The target is the lipid A 3-O-deacylase PagL from Cereibacter changlensis.

Target sequence: MSYFRSIFLGAVFCASPSWSEPDRLSLLIGSAHIDASRDYQQINPGVFATWEDRAGGLDYSLGIYRNSYDGVSVAGTAALPLFEVASAEVSLLAGAALYPGEGRRFRFHIGDVAAFVGLQIRRDPVFLQVIPGGGSDPAAIISFGITLPIGR

Starting minibinder sequence: SSLKRIFVSVLLIAYQKRREDGDDDSEKIRRFRDAAAVVFKFLYGDDDDEKAEKFVEAIERGDDDIEDELEDLLN

Predicted structure:
Amino acid sequence: MSYFRSIFLGAVFCASPSWSEPDRLSLLIGSAHIDASRDYQQINPGVFATWEDRAGGLDYSLGIYRNSYDGVSVAGTAALPLFEVASAEVSLLAGAALYPGEGRRFRFHIGDVAAFVGLQIRRDPVFLQVIPGGGSDPAAIISFGITLPIGR
Amino acid sequence: SSLKRIFVSVLLIAYQKRREDGDDDSEKIRRFRDAAAVVFKFLYGDDDDEKAEKFVEAIERGDDDIEDELEDLLN
């Protein structure tokens, strides 16, 4: 039952005409790791496409990037816009990312796929994400980059 | 921790903004409540639905002693 539900949701996500064109393109640049006891890769080039205001009023993103362990990650996220202050949109972020060979480093994981929550602050053309590390090292990851609306 | 306080502050502001919208869509409130419950479980590493609901209720009350309420909830 849940396997079929997951497949059905995935198929609807991929096949929906309202999902055919992303509304925003983002370039991930780098990160800072708070209270880290090891050296993490802080230059994290990546690209994300975002489909705004889709299923459930959420903003969905998919992307690929060089992760903090110097590997390549694929991530999907959902963002719930919360409010705007000083021209910055604050959103609650939830997502999952593949961390090849590094899944065990994350509190919430299944194999190499890690799940997370976070906060996203966006004031075009910049964005910032604050993601709890899931433990004490790092306590948090602050990711940043450039983001722009596309197609308009 | 500082991170938990940041998330709680953001959730407090977010709920207040939803209340200020007045005759708001009850679905927007439900989505907020669901999201806040998920945030609780990740931040506190606790998959207790009853505690998550109490956390959400504390955010909705927004009392001045919310930090003490949350500390009591986890003990």

All structures and binding effects described here come from computation, not from experiment.

## Variant 1

The binder mutations I13Y, R18L and Y44K are predicted to impair binding severely. In helix 1, Arg18 hydrogen-bonds to the backbone of target Pro81 and Leu82, which a leucine side chain cannot do. Tyr13 still rests on target Phe83 and position 44 stays peripheral, but binder Lys17 and Arg31 lose their packing. The loss of polar anchoring may contribute.

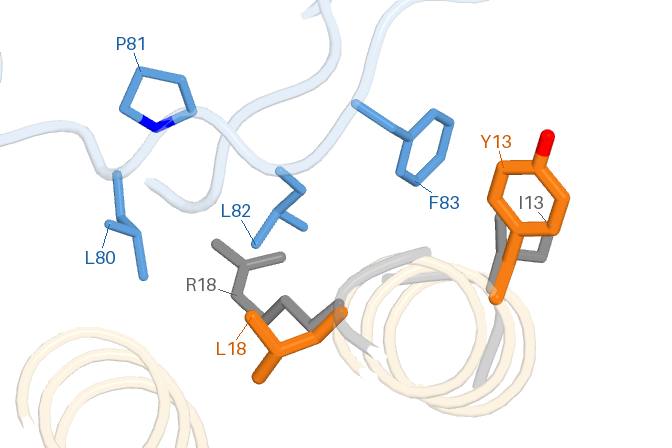
R18L and I13Y beside target Pro81, Leu82 and Phe83, with old side chains in gray, new ones in orange and target residues in blue. Here and below, any dashes link polar atoms that lie close in one sampled model; only those that persist from model to model count as bonds in the text.

## Variant 2

With F32L, K41E and L43M in helix 2, the modelled interface deteriorates. Glu41 gains hydrogen bonds and packing with target Ser2, Tyr3 and Phe4, Met43 stays on target Pro132, and Leu32 remains marginal. Binder Arg18, however, loses its hydrogen bonds, and the new contacts near the target's N-terminus apparently do not compensate.

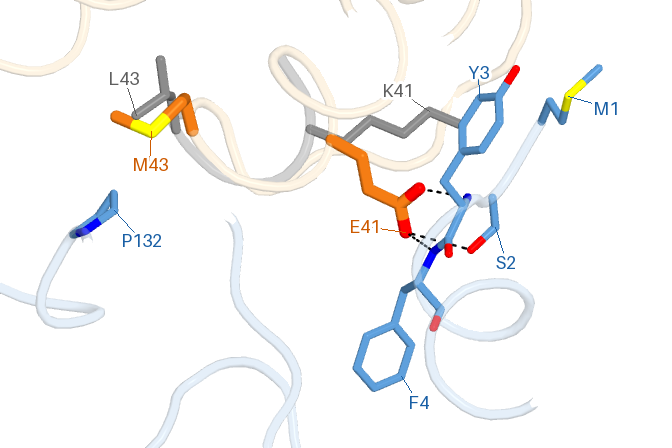
K41E and L43M with target Ser2, Tyr3, Phe4 and Pro132.

## Variant 3

A variant carrying I13F, R18Q and R31E is far less likely to bind, by the model, and has no reliable docked position. In the parent sequence, Arg31 of helix 2 packs against target Gly56 and hydrogen-bonds to its backbone. Replacing both arginines may remove two polar anchors at once, while the effect of Phe13 cannot be separated.

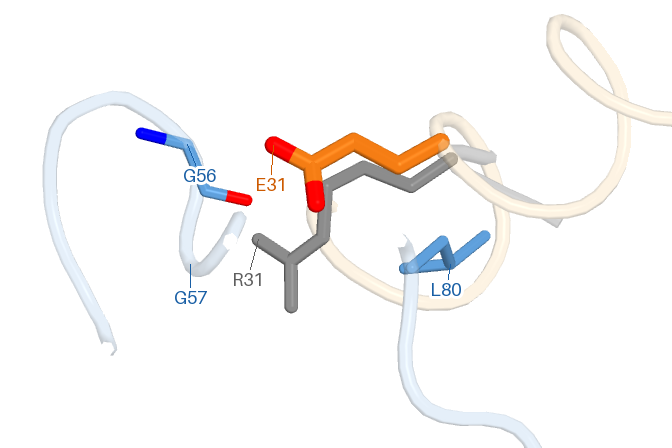
R31E near target Gly56, Gly57 and Leu80.

## Variant 4

R5S, I13T and G45A are expected to reduce affinity sharply. Position 5 stays clear of the target, Thr13 still meets target Phe83, and Ala45, in the loop after helix 2, now packs on target Phe108. Binder Phe7 loses target Leu92, but several other contacts form, so the contacts do not explain so large a decline.

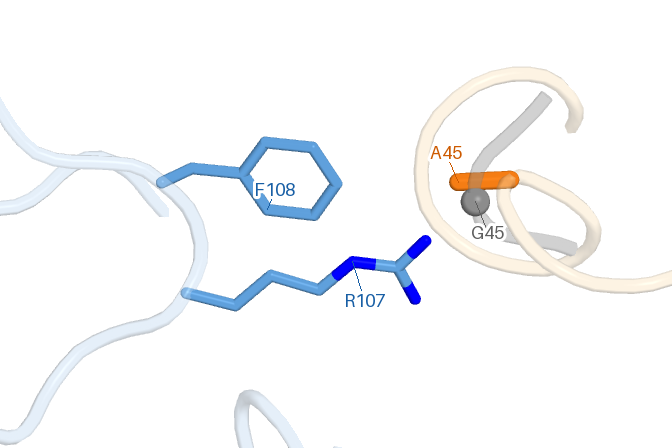
G45A beside target Arg107 and Phe108.

## Variant 5

Predicted binding falls steeply with I6V, V10Q and F32Y, and no dependable complex emerges. Binder Ile6 and Phe32 only graze the target, whereas Val10 lies against target Phe83 and Leu119. A polar glutamine in that hydrophobic patch is a plausible cause.

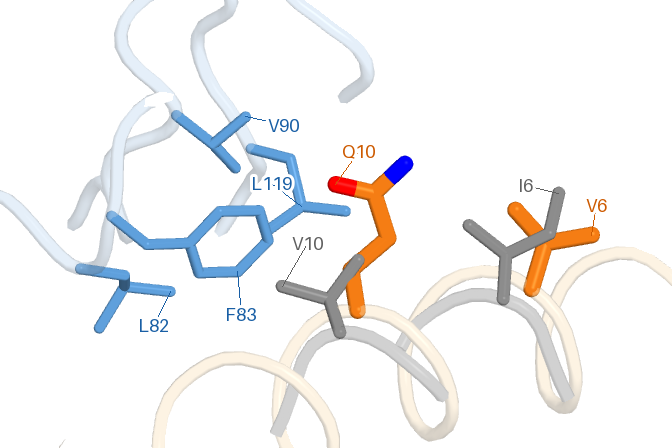
V10Q and I6V, overlaid on the parent's pose, with target Leu82, Phe83, Val90 and Leu119.

## Variant 6

L3I with R18K leaves predicted affinity essentially unchanged. Ile3, early in helix 1, keeps target Pro132 and also reaches Ala140, while binder Phe32 settles on target Leu82. Lys18 stays positively charged but forms no lasting contact. Either the arginine's hydrogen bonds are dispensable here or the added packing offsets them. The parent sequence is retained.

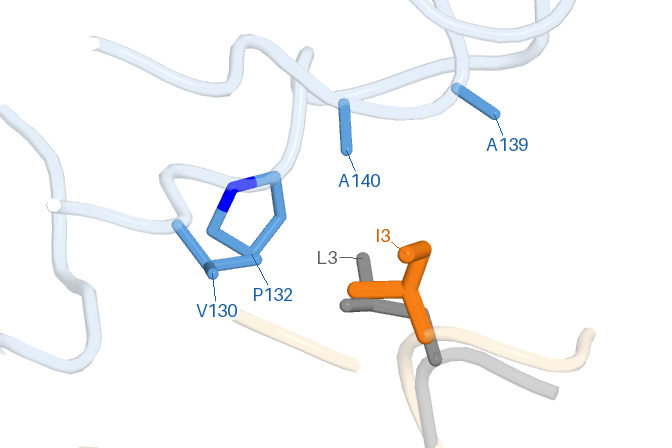
L3I among target Val130, Pro132, Ala139 and Ala140.

## Variant 7

Pairing L3I with D34A is predicted to improve binding. Ile3 again spans target Pro132 and Ala140, this time with binder Arg18 intact. Position 34 has no persistent target contact as either residue, though alanine's greater helix propensity could stabilize helix 2. Neither mutation is tested alone, and both pass into the new parent sequence.

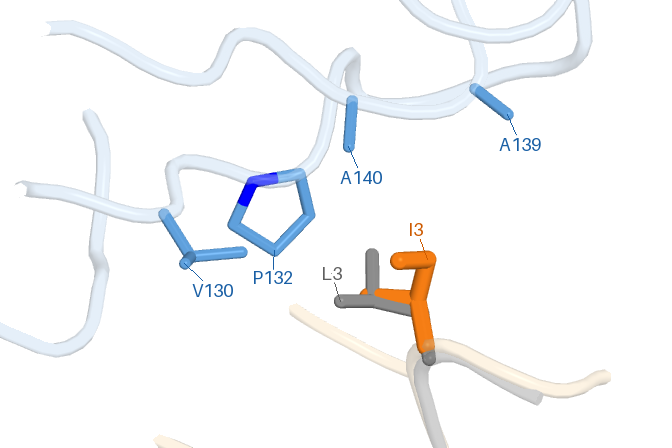
L3I with target Pro132 and Ala140 and nearby Val130 and Ala139.

## Variant 8

V10I, A14V and R18P make binding much less likely in the model, which cannot place the binder with confidence. Val10 and Ala14 share target Phe83 in the parent, and larger side chains may crowd it. Proline also removes the Arg18 hydrogen bonds and probably distorts helix 1.

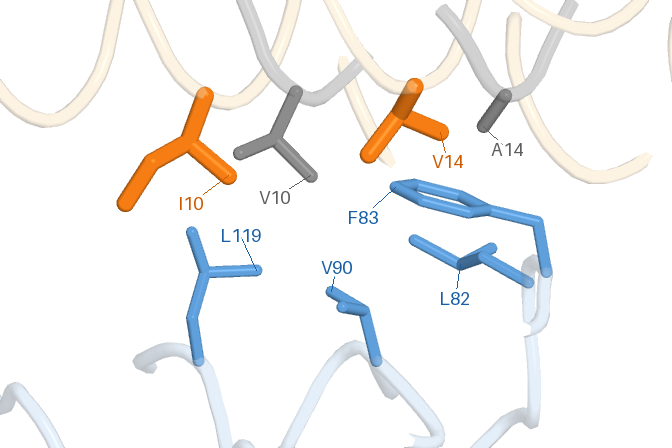
V10I and A14V facing target Leu82, Phe83, Val90 and Leu119.

## Variant 9

The modelled interface deteriorates markedly with K17Y, R18V and K41L. Tyr17 takes over the lysine's packing on target Phe83, and position 41 still only brushes target Phe108. The clearest change is that Val18 no longer engages the target. All three mutations also remove a positive charge, which may matter.

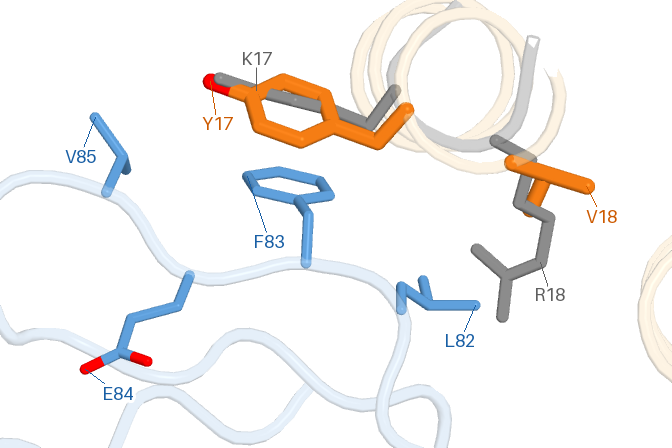
K17Y and R18V near target Leu82, Phe83, Glu84 and Val85, with the parent binder overlaid on the new pose.

## Variant 10

L11I and V38N are expected to reduce affinity greatly, leaving the binding mode uncertain. In the parent, Leu11 and Val38 make only light contact with target Leu92 and Val117, respectively, which hardly accounts for the result. Asparagine may be poorly suited both to a helix and to this nonpolar neighborhood.

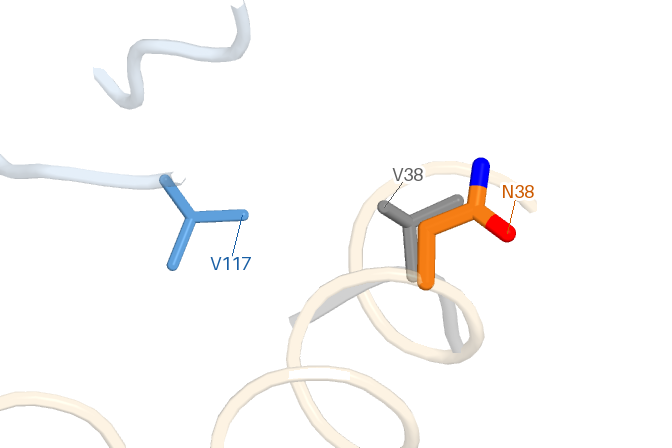
V38N next to target Val117.

## Variant 11

For V10W, R18D and G45V, the model predicts heavily impaired binding and finds no convincing pose. Tryptophan may be too bulky for the space between target Phe83 and Leu119. Asp18 cannot donate the arginine's hydrogen bonds, and Val45 restricts a formerly flexible loop position.

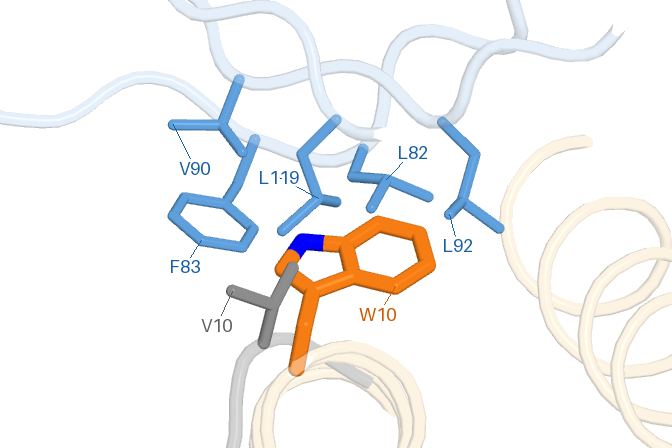
V10W, overlaid on the parent's pose, among target Leu82, Phe83, Val90, Leu92 and Leu119.

## Variant 12

Combining I13V, A14L and L43S makes the binder far less likely to bind, by the model, and its placement becomes unreliable. Leu14 may overfill the alanine's site against target Leu82 and Phe83, next to the shortened Val13. Ser43 gives up most of the nonpolar surface that covers target Pro132 in the parent.

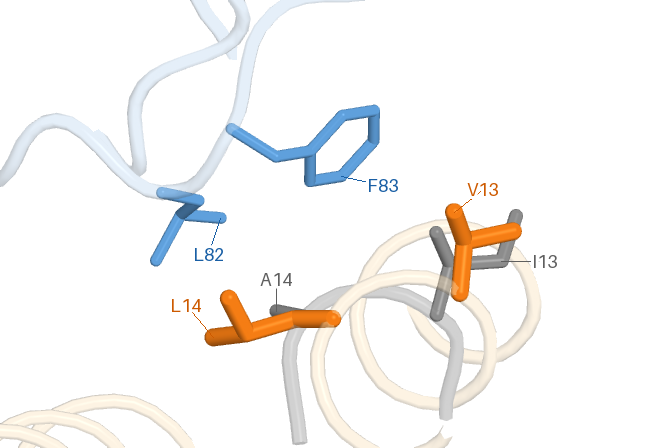
A14L and I13V against target Leu82 and Phe83.

## Variant 13

I13N and A14G have little net effect on predicted binding. Asn13 still packs on target Phe83, while Gly14 keeps only faint contact with target Leu82 and Phe83. Binder Val10 and Phe32 pick up target Val90 and Leu82, respectively, and binder Phe7 loses target Leu92. Position 13 thus need not be hydrophobic, and position 14 seems to tolerate shrinking. The parent sequence stays the same.

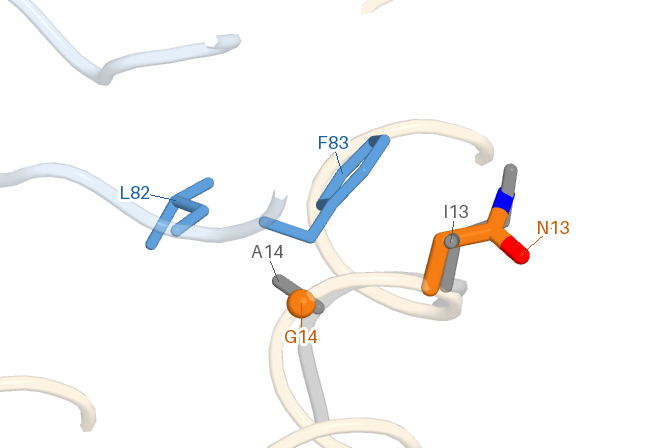
A14G and I13N beside target Leu82 and Phe83.

## Variant 14

With V39A, F42Y and G45N, the modelled interface improves. Tyr42 in helix 2 keeps the ring's packing on target Phe108, Phe116 and Val117, trades Ala115 for Pro132, and adds a hydrogen bond to the Pro132 backbone. Ala39 still reaches target Leu92, and Asn45 packs on target Arg107. The new hydrogen bond is a plausible contributor, though it is not isolated. This variant becomes the parent sequence.

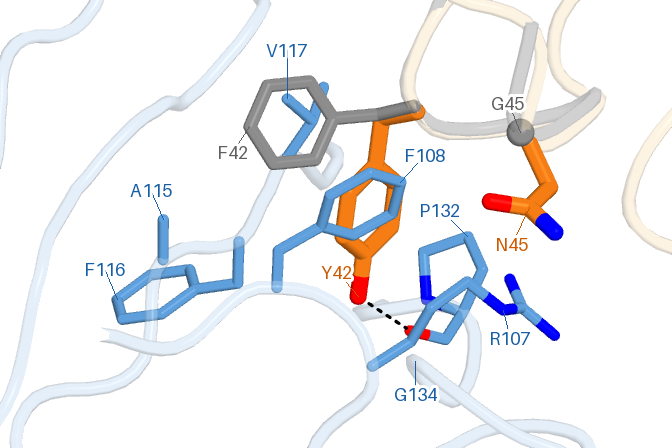
F42Y and G45N with target Arg107, Phe108, Phe116, Val117 and Pro132.

## Variant 15

A35S and A39I are predicted to impair binding substantially. Ser35 grazes target Leu80 and Leu92 as alanine does, and Ile39 still packs on Leu92. However, binder Phe7 loses that same leucine and binder Arg18 loses its hydrogen bonds. The larger isoleucine may displace helix 1, although a polar serine beside two leucines could also be unfavorable.

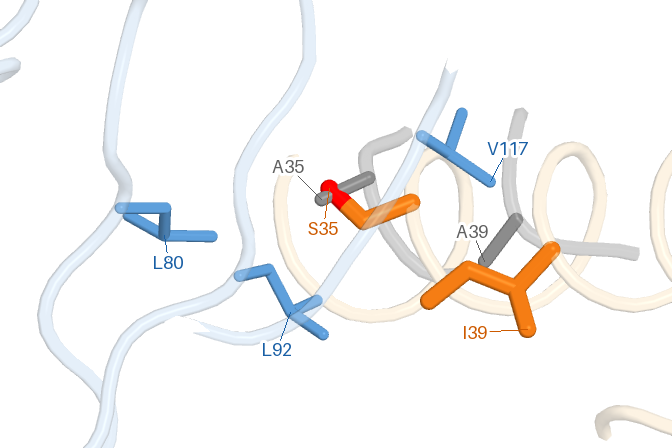
A39I and A35S near target Leu80, Leu92 and Val117.

## Variant 16

A large drop in expected affinity follows Y42F and N45P. Phe42 regains target Ala115 but loses both the packing and the hydrogen bond at Pro132. Pro45 contacts target Arg107 and Phe108, and binder Asp46 forms a salt bridge with Arg107. These gains appear insufficient, consistent with a useful tyrosine hydroxyl, a loop strained by proline, or both.

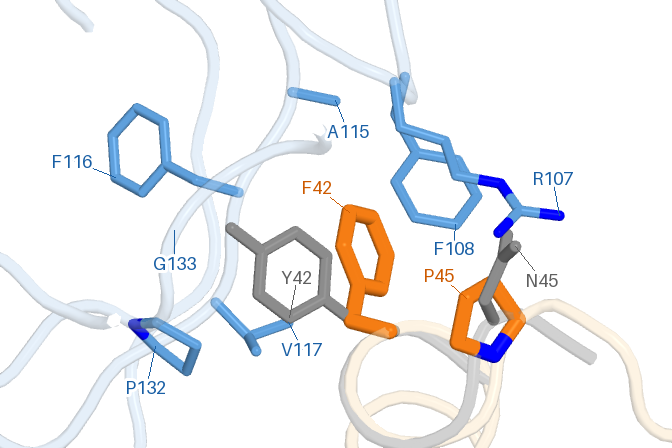
Y42F and N45P with target Arg107, Phe108, Ala115, Phe116, Val117 and Pro132.

## Variant 17

F7W, A39V and N45W leave the binder much less likely to bind in the model, with no well-defined complex. The parent's Phe7 fits among target Leu92, Gly118, Leu119 and Pro132, where tryptophan may be too large, especially as Val39 adds bulk near Leu92. Valine is accommodated in the starting design, so the tryptophans are the likelier cause.

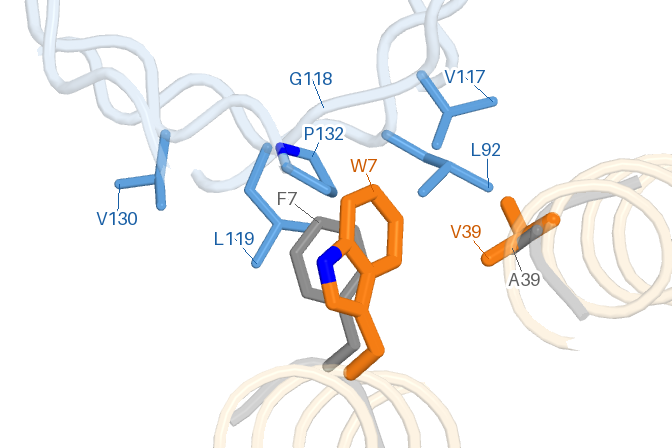
F7W and A39V among target Leu92, Val117, Gly118, Leu119 and Pro132.

## Final design

Variant 14 is the best design overall. It carries L3I, D34A, V39A, F42Y and G45N, has a confidently modelled interface, and is predicted to bind better than the starting design.

Final sequence: SSIKRIFVSVLLIAYQKRREDGDDDSEKIRRFRAAAAVAFKYLYNDDDDEKAEKFVEAIERGDDDIEDELEDLLN

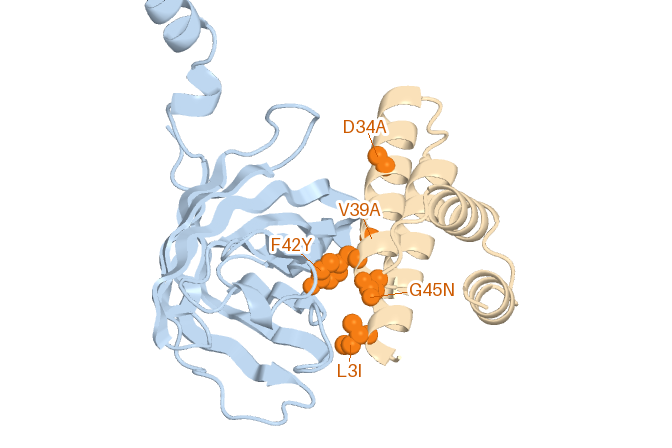
The final complex, with the target in pale blue, the binder in pale orange and side chains that differ from the start as orange spheres.

## What the target wants

The predictions favor two helices laid on PagL's largely hydrophobic strands, with hydrogen bonds to exposed backbone. Because mutations come in groups, each positional preference is an inference.

On binder helix 1, the favored pattern is Ile3 against target Pro132 and Ala140, Phe7 between target Leu92 and Pro132, a compact nonpolar Val10 on target Phe83 and Leu119, and a small residue at 14. Position 13 accepts asparagine as well as isoleucine. Arg18 bonds to the backbone of target Pro81 and Leu82, and lysine is its only replacement seen without a predicted loss.

On helix 2 and the following loop, the predictions favor Arg31 at target Gly56, alanine at 34, a small Ala39 on target Leu92, and Asn45 beside target Arg107. Tyr42 supplies both aromatic packing and a hydrogen bond to target Pro132, which nonpolar Leu43 also covers.

The predictions disfavor added bulk at binder positions 7, 10, 14 and 39, polar residues at 10, 38 and 43, neutral or acidic replacements for Arg18, and hydrophobic residues or proline at 45. Extra contacts at the rim do not by themselves improve predicted binding.